Refining a minibinder against malonate decarboxylase holo-[acyl-carrier-protein] synthase

The target was malonate decarboxylase holo-[acyl-carrier-protein] synthase from Oxalobacteraceae. The site consisted mostly of strands and loops, with hydrophobic side chains set among arginines and lysines. Computation, rather than measurement, supplied every structure and every judgment of whether binding rose, fell or held.

Target sequence: MLARHDLLWLSEQGWREAVWTVPEEAAPALLRWRACGWPAVMRRADADLAPGQVSVGIPLPPRAEDGRKLRVAGRVALDAIVRQAPPLPLAQLSGMPAHWHAPLAALAQQAQTHGLAIGVFGSAALQAITGQAYLRAGSDIDLLLQPRSVTELDTALALLRTHARGLPLDGEIVFPGGRAVAWKELSAAREGSLASRVLVKELRRVALVRIDELLASLEEQACLN

Starting minibinder, 63 residues: MASREERIEAALEEGLRLLDEARELGFTDERVEQLIRDYLDVVDDFLDDEEEEELEELIAERR

Backbone model:
Amino acid sequence: MLARHDLLWLSEQGWREAVWTVPEEAAPALLRWRACGWPAVMRRADADLAPGQVSVGIPLPPRAEDGRKLRVAGRVALDAIVRQAPPLPLAQLSGMPAHWHAPLAALAQQAQTHGLAIGVFGSAALQAITGQAYLRAGSDIDLLLQPRSVTELDTALALLRTHARGLPLDGEIVFPGGRAVAWKELSAAREGSLASRVLVKELRRVALVRIDELLASLEEQACLN
Amino acid sequence: MASREERIEAALEEGLRLLDEARELGFTDERVEQLIRDYLDVVDDFLDDEEEEELEELIAERR
């Protein structure tokens, strides 16, 4: 099943048939993206998305003159997708600044020790995939984790808190139903009342959801396995 | 495909709805300010920097 942040490779016909919203200055970059065969990134569904379509984005590298990021928004048919992958595994991340190498290796090793799968999306992943200069001073590392139980959730949050001291870690924790929460918001809320609410991202909407509802969904998932 | 203006307006309506919900739930002013920041991070995956700056300004004007 397709999820936000998935990497989607398109057929040649799919590229031609996709509906792109292209800023004038982005047209050469889009042509390069197509010619190099790089994947589009699945994003939140547009409000008026038709059945059988997927909303995608092509985030461009920051402009050299001012660091601003442009995006090319697109809609593609499901049958245009010839290959799909989840976010890049942390262990396969390459092309990072040298001062991140040892801390990222330590994080990856600790995740492996705990049996946690960590995906990477955003600028760091795109730099690794395309070789283009996405990362700048102040860039974050966007991580994606999908814990399978409350115990695994708490292990994941503790791991992220520890390693955030030496890395600019950002990203999301994904609950059953594809419900995503920013890990820092979740970590802070986890220390508070179970009635606390956090901002949840879903494919088609956002909502304020109680922590105890999210935790209950993990307990239910763990029981079925 | 939704125009730039349509995408910004949709995000603004969603953001204002979240703020109304937060107020009905009794969020403090501090918590509301944090919710706005969290929401701007949410829209980052479909708005570029210029669009996000415009959205932030509109939220400040309309809230």
């Amino acid at each position: 099943m397709l999820a936000r942040h998935d990497l989607l490779w398109l057929s040649e016909q799919g590229w031609r048939e996709a509906v792109w919203t292209v800023p004038e200055e982005a047209a050469p970059a889009l042509l390069r993206w197509r010619a190099c065969g790089w994947p589009a990134v699945m994003r939140r569904a547009d409000a008026d998305l038709a059945p059988g379509q997927v909303s995608v984005g092509i985030p461009l590298p920051p402009r050299a003159e001012d660091g601003r990021k442009l995006r090319v928004a697109g809609r593609v048919a499901l049958d245009a997708i010839v290959r799909q992958a989840p976010p890049l595994p942390l262990a396969q991340l390459s092309g990072m600044p040298a001062h991140w190498h040892a801390p990222l290796a330590a994080l990856a090793q600790q995740a492996q020790t705990h049996g946690l799968a960590i995906g990477v999306f955003g600028s760091a992943a795109l730099q690794a995939i395309t070789g283009q200069a996405y990362l700048r001073a102040g860039s974050d590392i966007d991580l994606l984790l999908q814990p399978r139980s409350v115990t695994e959730l708490d292990t994941a949050l503790a791991l992220l808190r520890t390693h955030a001291r030496g890395l600019p870690l950002d990203g999301e924790i994904v609950f059953p139903g594809g419900r995503a929460v920013a890990w820092k918001e979740l970590s802070a809320a986890r220390e508070g009342s179970l009635a606390s609410r956090v901002l949840v991202k879903e494919l088609r909407r956002v909502a304020l959801v109680r922590i105890d509802e999210l935790l209950a969904s993990l307990e239910e998932q763990a029981c079925l396995n | 495909m939704a125009s730039r203006e349509e995408r910004i307006e949709a995000a603004l309506e969603e953001g204002l709805r979240l703020l109304d919900e937060a107020r009905e739930l009794g969020f403090t002013d501090e918590r509301v300010e944090q919710l706005i920041r969290d929401y701007l991070d949410v829209v980052d995956d479909f708005l570029d920097d210029e669009e996000e700056e415009e959205l932030e300004e509109l939220i400040a004007e309309r809230r």

Each step altered the binder, working from the best design so far. Step 1 made p.Leu35Tyr and p.Asp45Leu. Leu35, in the binder's second helix, had rested on target Leu199 and Leu208, while Asp45, in the following loop, had a salt bridge to target Arg4 and a backbone hydrogen bond to target Arg71. Predicted affinity was much lower. Tyr35 hydrogen-bonded to the backbone of target Arg197 but left Leu199, and Leu45 only grazed target Arg44, so the lost contacts probably outweighed the new ones.

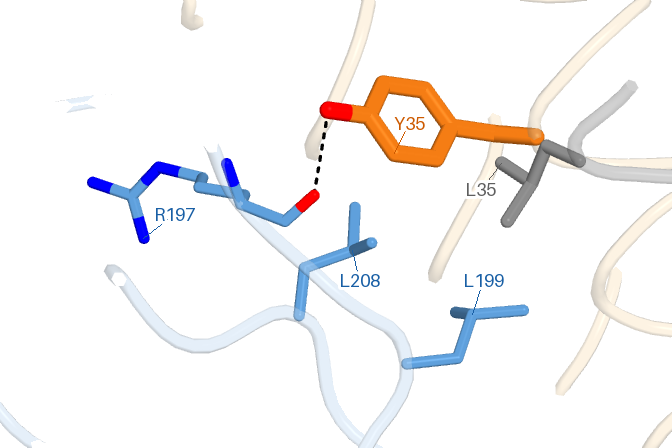
The p.Leu35Tyr replacement near target Arg197, Leu199 and Leu208, with the old side chain gray, the new one orange and target residues blue. Throughout, dashed lines are the polar contacts of just the one model drawn; only those that persist from model to model count as bonds in the text.

Step 2 paired p.Glu14Tyr with p.Asp38Asn. Glu14, in the binder's first helix, had formed a salt bridge with target Arg44 and touched Val206; Asp38, in the second, had sat near the like-charged target Glu185. The pair gave far lower predicted affinity. Tyr14 hydrogen-bonded to the backbone of target Val206, and Asn38 to target Glu185, but these bonds apparently could not make up for the salt bridge.

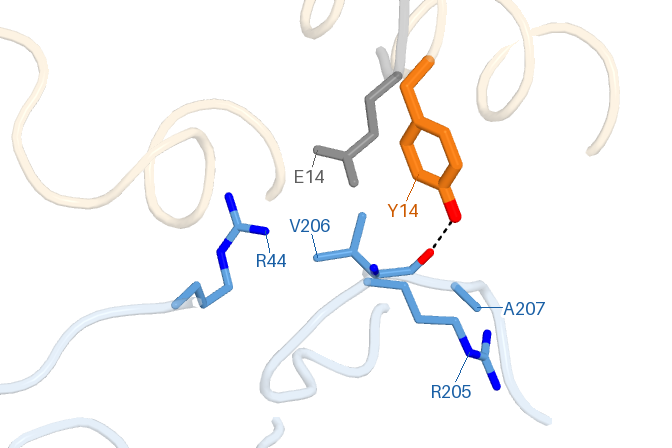
The p.Glu14Tyr replacement beside target Arg44 and Val206.

Step 3 combined p.Ala2Glu, p.Glu14Lys, p.Asp38Phe and p.Asp45Trp. Ala2 had brushed target Thr21, Asp48 and Arg75, and the three acidic residues had faced target Arg44, Glu185 and Arg4, respectively. Predicted affinity fell sharply. The variant could not be placed reliably, though a lysine facing target Arg44 would plausibly be repelled.

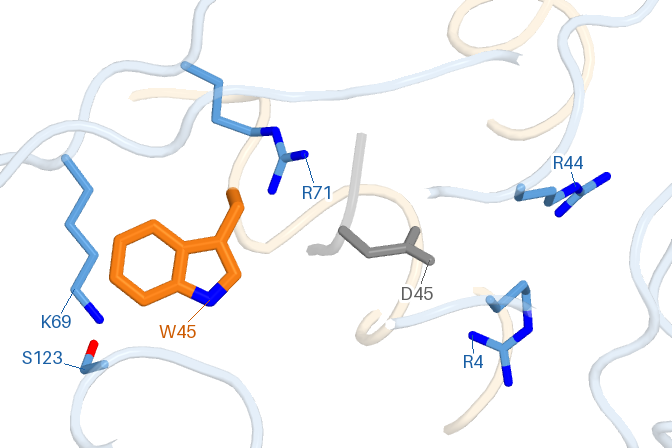
The p.Asp45Trp replacement near target Arg4, Arg44 and Arg71, with the variant laid onto the earlier pose.

Step 4 introduced p.Arg17Tyr, p.Glu21Arg, p.Val42Leu and p.Asp45Asn. Arg17 had skimmed target Val206, Glu21 had lain against target Leu208, Val42 against target Leu199 and Lys201, and Asp45 had paired with target Arg4. The result was a much lower predicted affinity. The modelled arrangement was too uncertain for contacts to explain why.

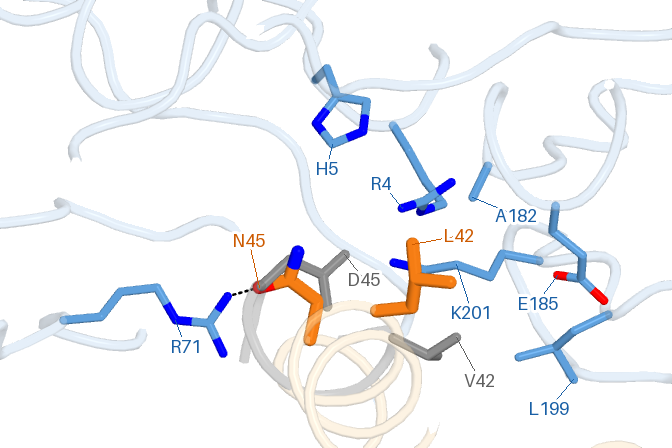
The p.Val42Leu and p.Asp45Asn replacements with target Arg4, Arg71, Leu199 and Lys201.

Step 5 tried p.Arg31Gly, p.Asp45Asn, p.Asp48Gln and p.Glu50Arg. In that order, the old residues had hydrogen-bonded to the backbone of target Arg197, paired with target Arg4, touched target Leu70 and grazed target Arg68. Predicted affinity was lower. Gln48 gained a hydrogen bond to the backbone of target Arg71, but Gly31 and Asn45 lost their predecessors' bonds, a likely cost. Glycine may also have loosened the second helix.

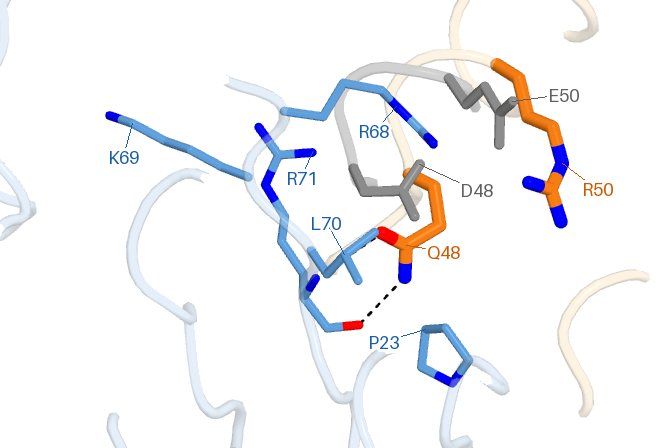
The p.Asp48Gln and p.Glu50Arg replacements along target Arg68 to Arg71.

Step 6 brought p.Phe27Trp, p.Gln34Arg, p.Asp45Phe and p.Glu57Arg. Phe27, in a loop, had touched target Leu208, and Asp45 had held target Arg4 and Arg71; binder Gln34 and Glu57 had no lasting contacts. Predicted affinity was higher, and all four replacements were carried forward. Phe45 settled against target Val41, Arg43, Gly57, Pro59 and Arg71, Trp27 added target Arg197, and Arg34 formed a salt bridge with target Glu185. Binder Arg57 found no partner. A flat ring can lie close against glycine, proline and arginine, which suggests a role for Phe45, but no replacement was tested alone.

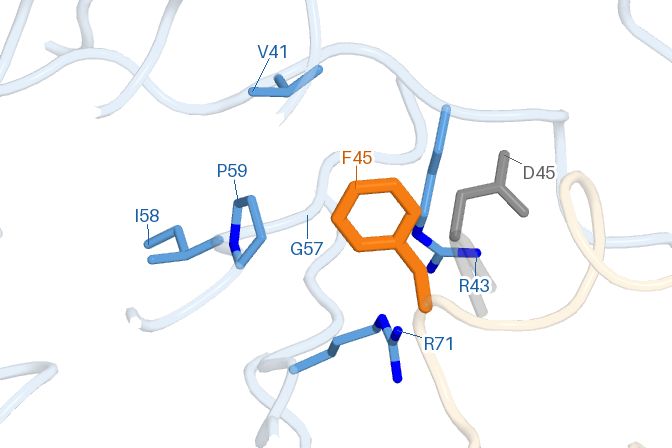
The p.Asp45Phe replacement among target Arg43, Gly57, Pro59 and Arg71, with the old binder laid onto the new pose.

Step 7 made p.Arg7Lys, p.Glu21Arg, p.Leu25His and p.Phe45Tyr. Along the first helix, Arg7 had been near target Arg43 and Arg75, Glu21 on target Leu208 and Leu25 on target Arg197; Phe45 had covered the patch around target Gly57. Predicted affinity dropped steeply. Lys7 stayed near target Arg75, His25 hydrogen-bonded to target Arg197, and Tyr45 kept most of the ring's contacts. Repulsion between Arg21 and target Arg197, or a poorly accommodated tyrosine hydroxyl, may have been responsible.

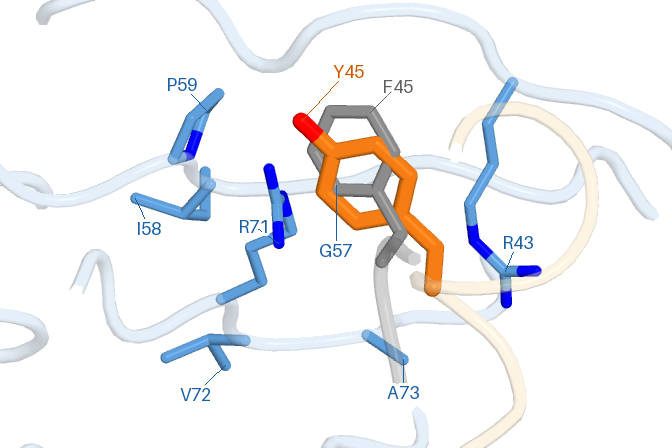
The p.Phe45Tyr replacement against target Arg43, Gly57, Pro59 and Arg71.

Step 8 paired p.Val42Thr with p.Asp44Asn, where the second helix gave way to a loop. Val42 had touched target Arg44 and Lys201, and Asp44 had a salt bridge to target Arg71. With higher predicted affinity, this became the best design so far. Thr42 hydrogen-bonded to target Arg44 while keeping Lys201, Asn44 made a backbone hydrogen bond to target Arg71, and binder Phe46 gained target Arg43 and Ala73. Threonine offers a hydroxyl within valine's shape, which probably suited these charged neighbors.

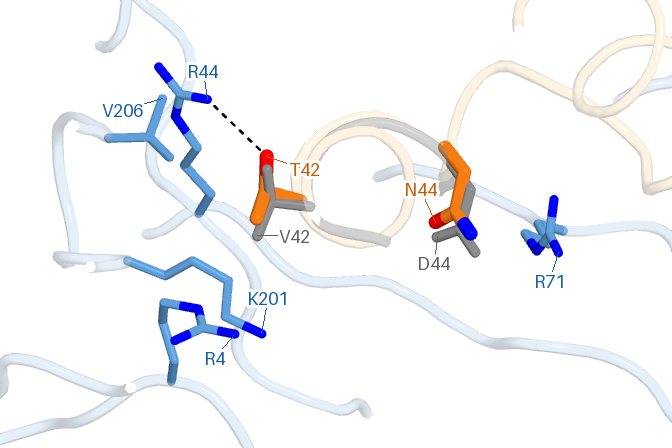
The p.Val42Thr and p.Asp44Asn replacements beside target Arg44, Arg71 and Lys201.

Step 9 tested p.Asp38Ile and p.Leu47Tyr. Asp38 by then touched target Leu199 and had a salt bridge to target Lys201, while the backbone of loop residue Leu47 bonded to target Arg71. Predicted affinity came out lower. Ile38 met target Ala182, Glu185 and Leu199, and Tyr47 added target Thr21 and Pro23. That packing seemingly did not repay the loss of the salt bridge and of Asn44's hold on target Arg71.

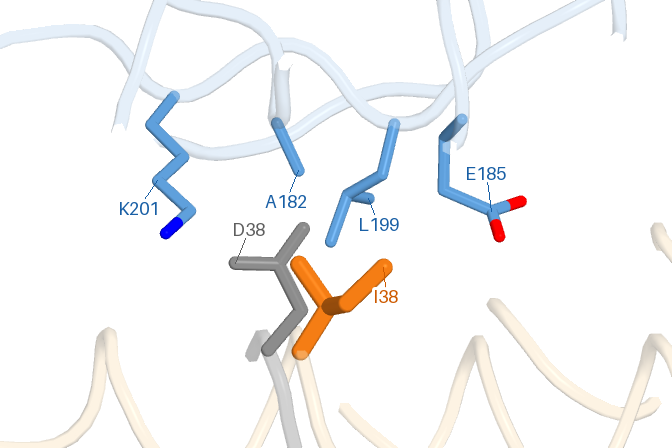
The p.Asp38Ile replacement amid target Ala182, Glu185, Leu199 and Lys201.

Step 10 exchanged acids through p.Glu14Asp and p.Asp48Glu. Glu14 had engaged target Arg44 and Val206, and Asp48 had paired with target Arg68 and touched Leu70. The exchange lowered predicted affinity. Asp14 retained only its salt bridge, and Glu48 made no stable contact, suggesting that length mattered as well as charge.

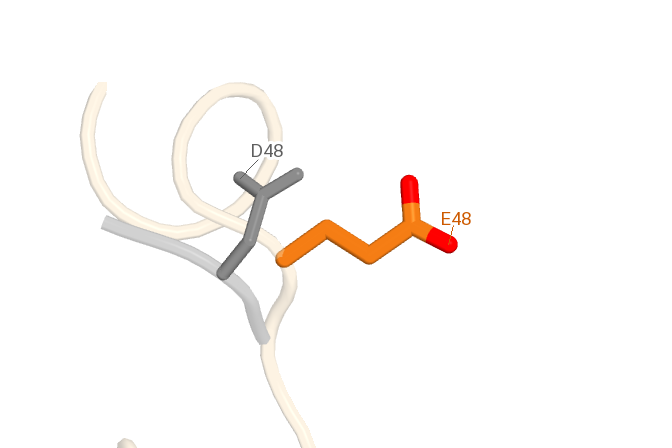
The p.Asp48Glu replacement, with the old binder laid onto the new pose and no target residue near enough to draw.

Step 11 combined p.Met1Tyr, p.Glu14Asp, p.Phe45Val and p.Glu52Ala. Met1 had rested on target Val19 and Arg75, Glu14 on target Arg44 and Val206, and Phe45 on its patch; Glu52, in the third helix, had paired with target Arg71. Predicted affinity was far lower. Asp14 kept both partners this time and Tyr1 kept target Val19, but Val45 and Ala52 lost touch with the target. Valine was probably too short to substitute for the ring.

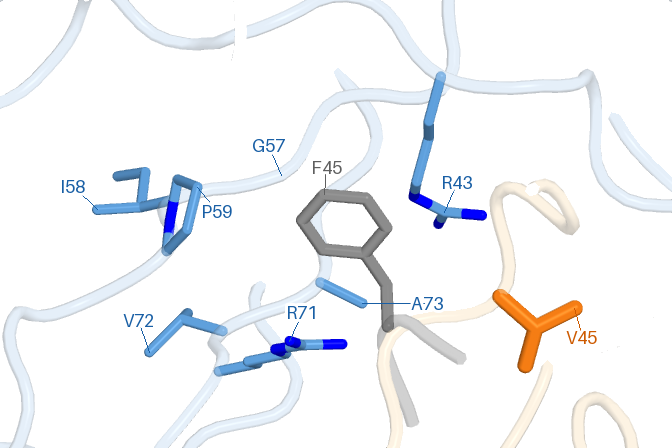
The p.Phe45Val replacement with target Arg43, Gly57, Pro59 and Arg71.

Step 12 introduced p.Met1Val, p.Ala2Pro, p.Phe45Met and p.Glu50Asp. Met1 and Phe45 had those same contacts, Ala2's backbone had bonded to target Asp48, and Glu50 had touched target Arg68. Lower predicted affinity followed. Met45 covered much of the patch but missed target Arg71, and Asp50 gained a salt bridge to target Arg68. The binder's tip may have contributed to the loss, since Val1 made only glancing contact and proline cannot donate a backbone hydrogen bond.

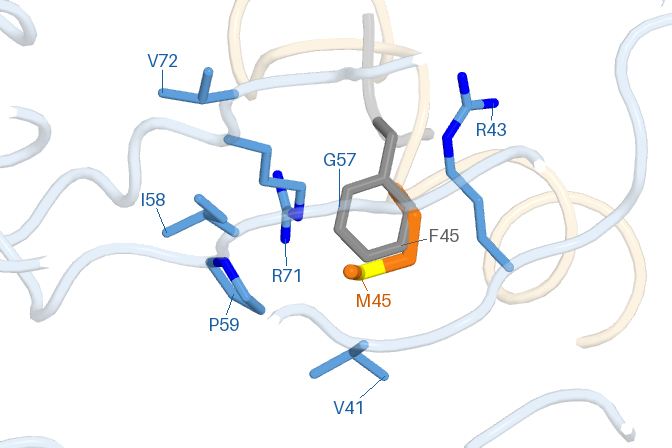
The p.Phe45Met replacement near target Val41, Arg43, Gly57 and Pro59.

Step 13 made p.Glu21Tyr and p.Asn44Trp. Glu21 had touched target Leu208, and Asn44 had bonded to target Arg71. Predicted affinity was lower than for the best design so far. Tyr21 added a hydrogen bond to target Arg197, and Trp44 lay against target Pro59 and Arg71. However, the backbone bond to target Arg71 vanished and binder Phe45 and Phe46 each lost a contact, so tryptophan may have crowded the loop.

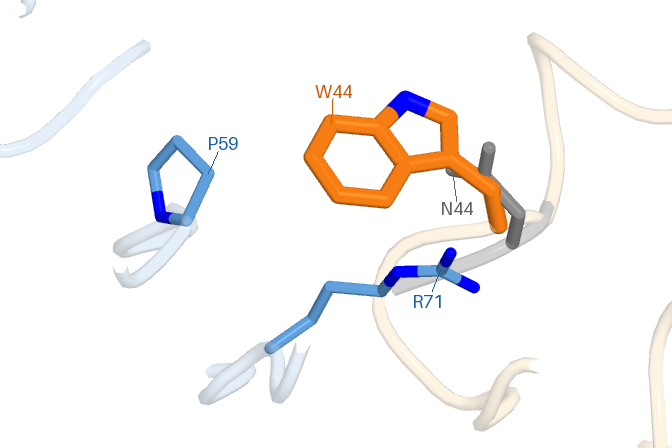
The p.Asn44Trp replacement beside target Pro59 and Arg71.

Step 14 tried p.Met1Lys, p.Asp38Ala, p.Asn44Phe and p.Glu50Leu. Met1 had contacted target Val19 and Arg75, Asp38 target Leu199 and Lys201, Asn44 target Arg71, and Glu50 target Arg68. This set had much lower predicted affinity. Phe44 stayed against target Arg71 without the hydrogen bond, and the other three scarcely reached the target. Lost salt bridges to target Lys201 and Arg68 likely contributed.

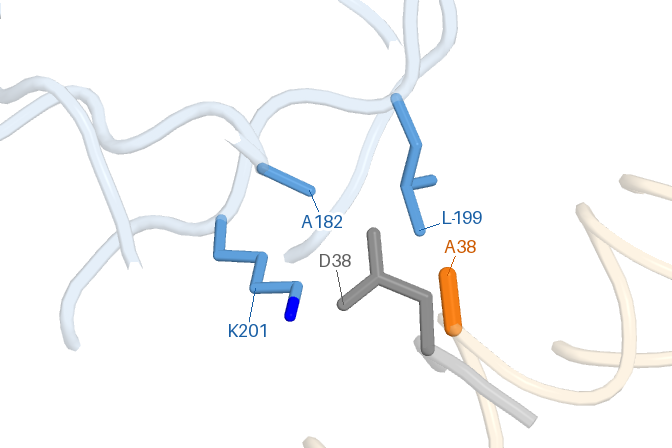
The p.Asp38Ala replacement near target Ala182, Leu199 and Lys201.

Step 15 paired p.Ala2Gln with p.Val43Ala. Ala2 had bonded to target Asp48, and Val43, in the second helix, had just brushed target Arg44. Predicted affinity went down. Both contacts persisted, but binder Thr42 and Asn44 lost their hydrogen bonds, hinting at an indirect shift around the helix end.

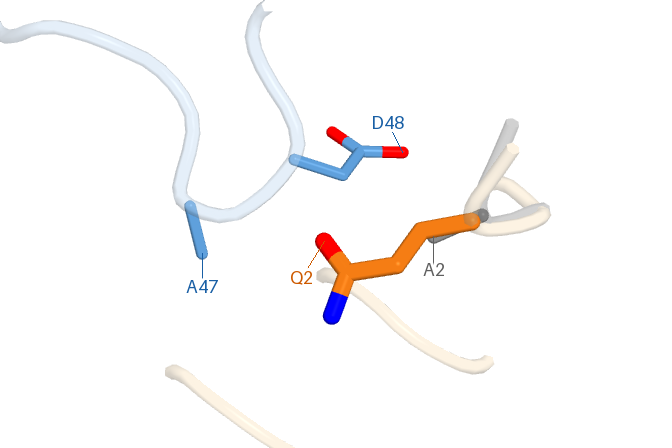
The p.Ala2Gln replacement next to target Ala47 and Asp48.

The best design overall came from step 8 and had far higher predicted affinity than the start, with a confidently modelled interface. It carried p.Phe27Trp, p.Gln34Arg, p.Val42Thr, p.Asp44Asn, p.Asp45Phe and p.Glu57Arg.

Final sequence: MASREERIEAALEEGLRLLDEARELGWTDERVERLIRDYLDTVNFFLDDEEEEELERLIAERR

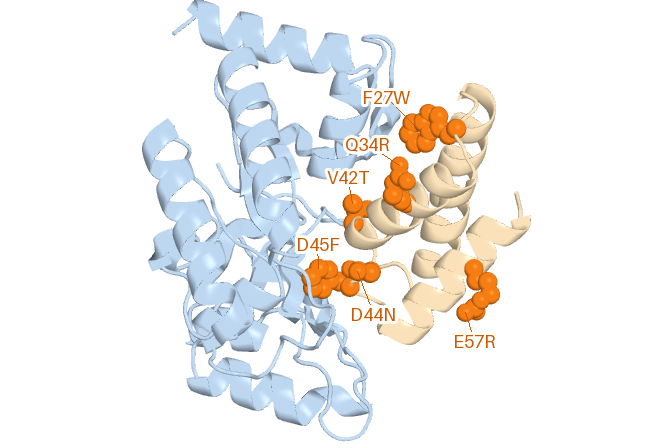
The whole final complex, with the target pale blue, the binder pale orange and side chains that differ from the start as orange spheres.

The predictions favored a binder loop with phenylalanine at 45 over target Gly57 and Pro59, supported by Phe46 and by backbone bonds from Asn44 and Leu47 to target Arg71. On the other side, they favored hydrophobic binder residues Leu18, Leu35 and Trp27 across target Leu199, Val206 and Leu208. The preferred polar partners were Glu14 and a small hydroxyl-bearing Thr42 for target Arg44, Arg34 for target Glu185, and acids at binder positions 38, 48 and 52 for target Lys201, Arg68 and Arg71, respectively. They disfavored variants that removed those acids, put a large aromatic at binder position 44, replaced Phe45, altered the binder's first two residues, or set positive charge at binder positions 14 or 21. Because replacements always came in groups, each single-position preference remained an inference.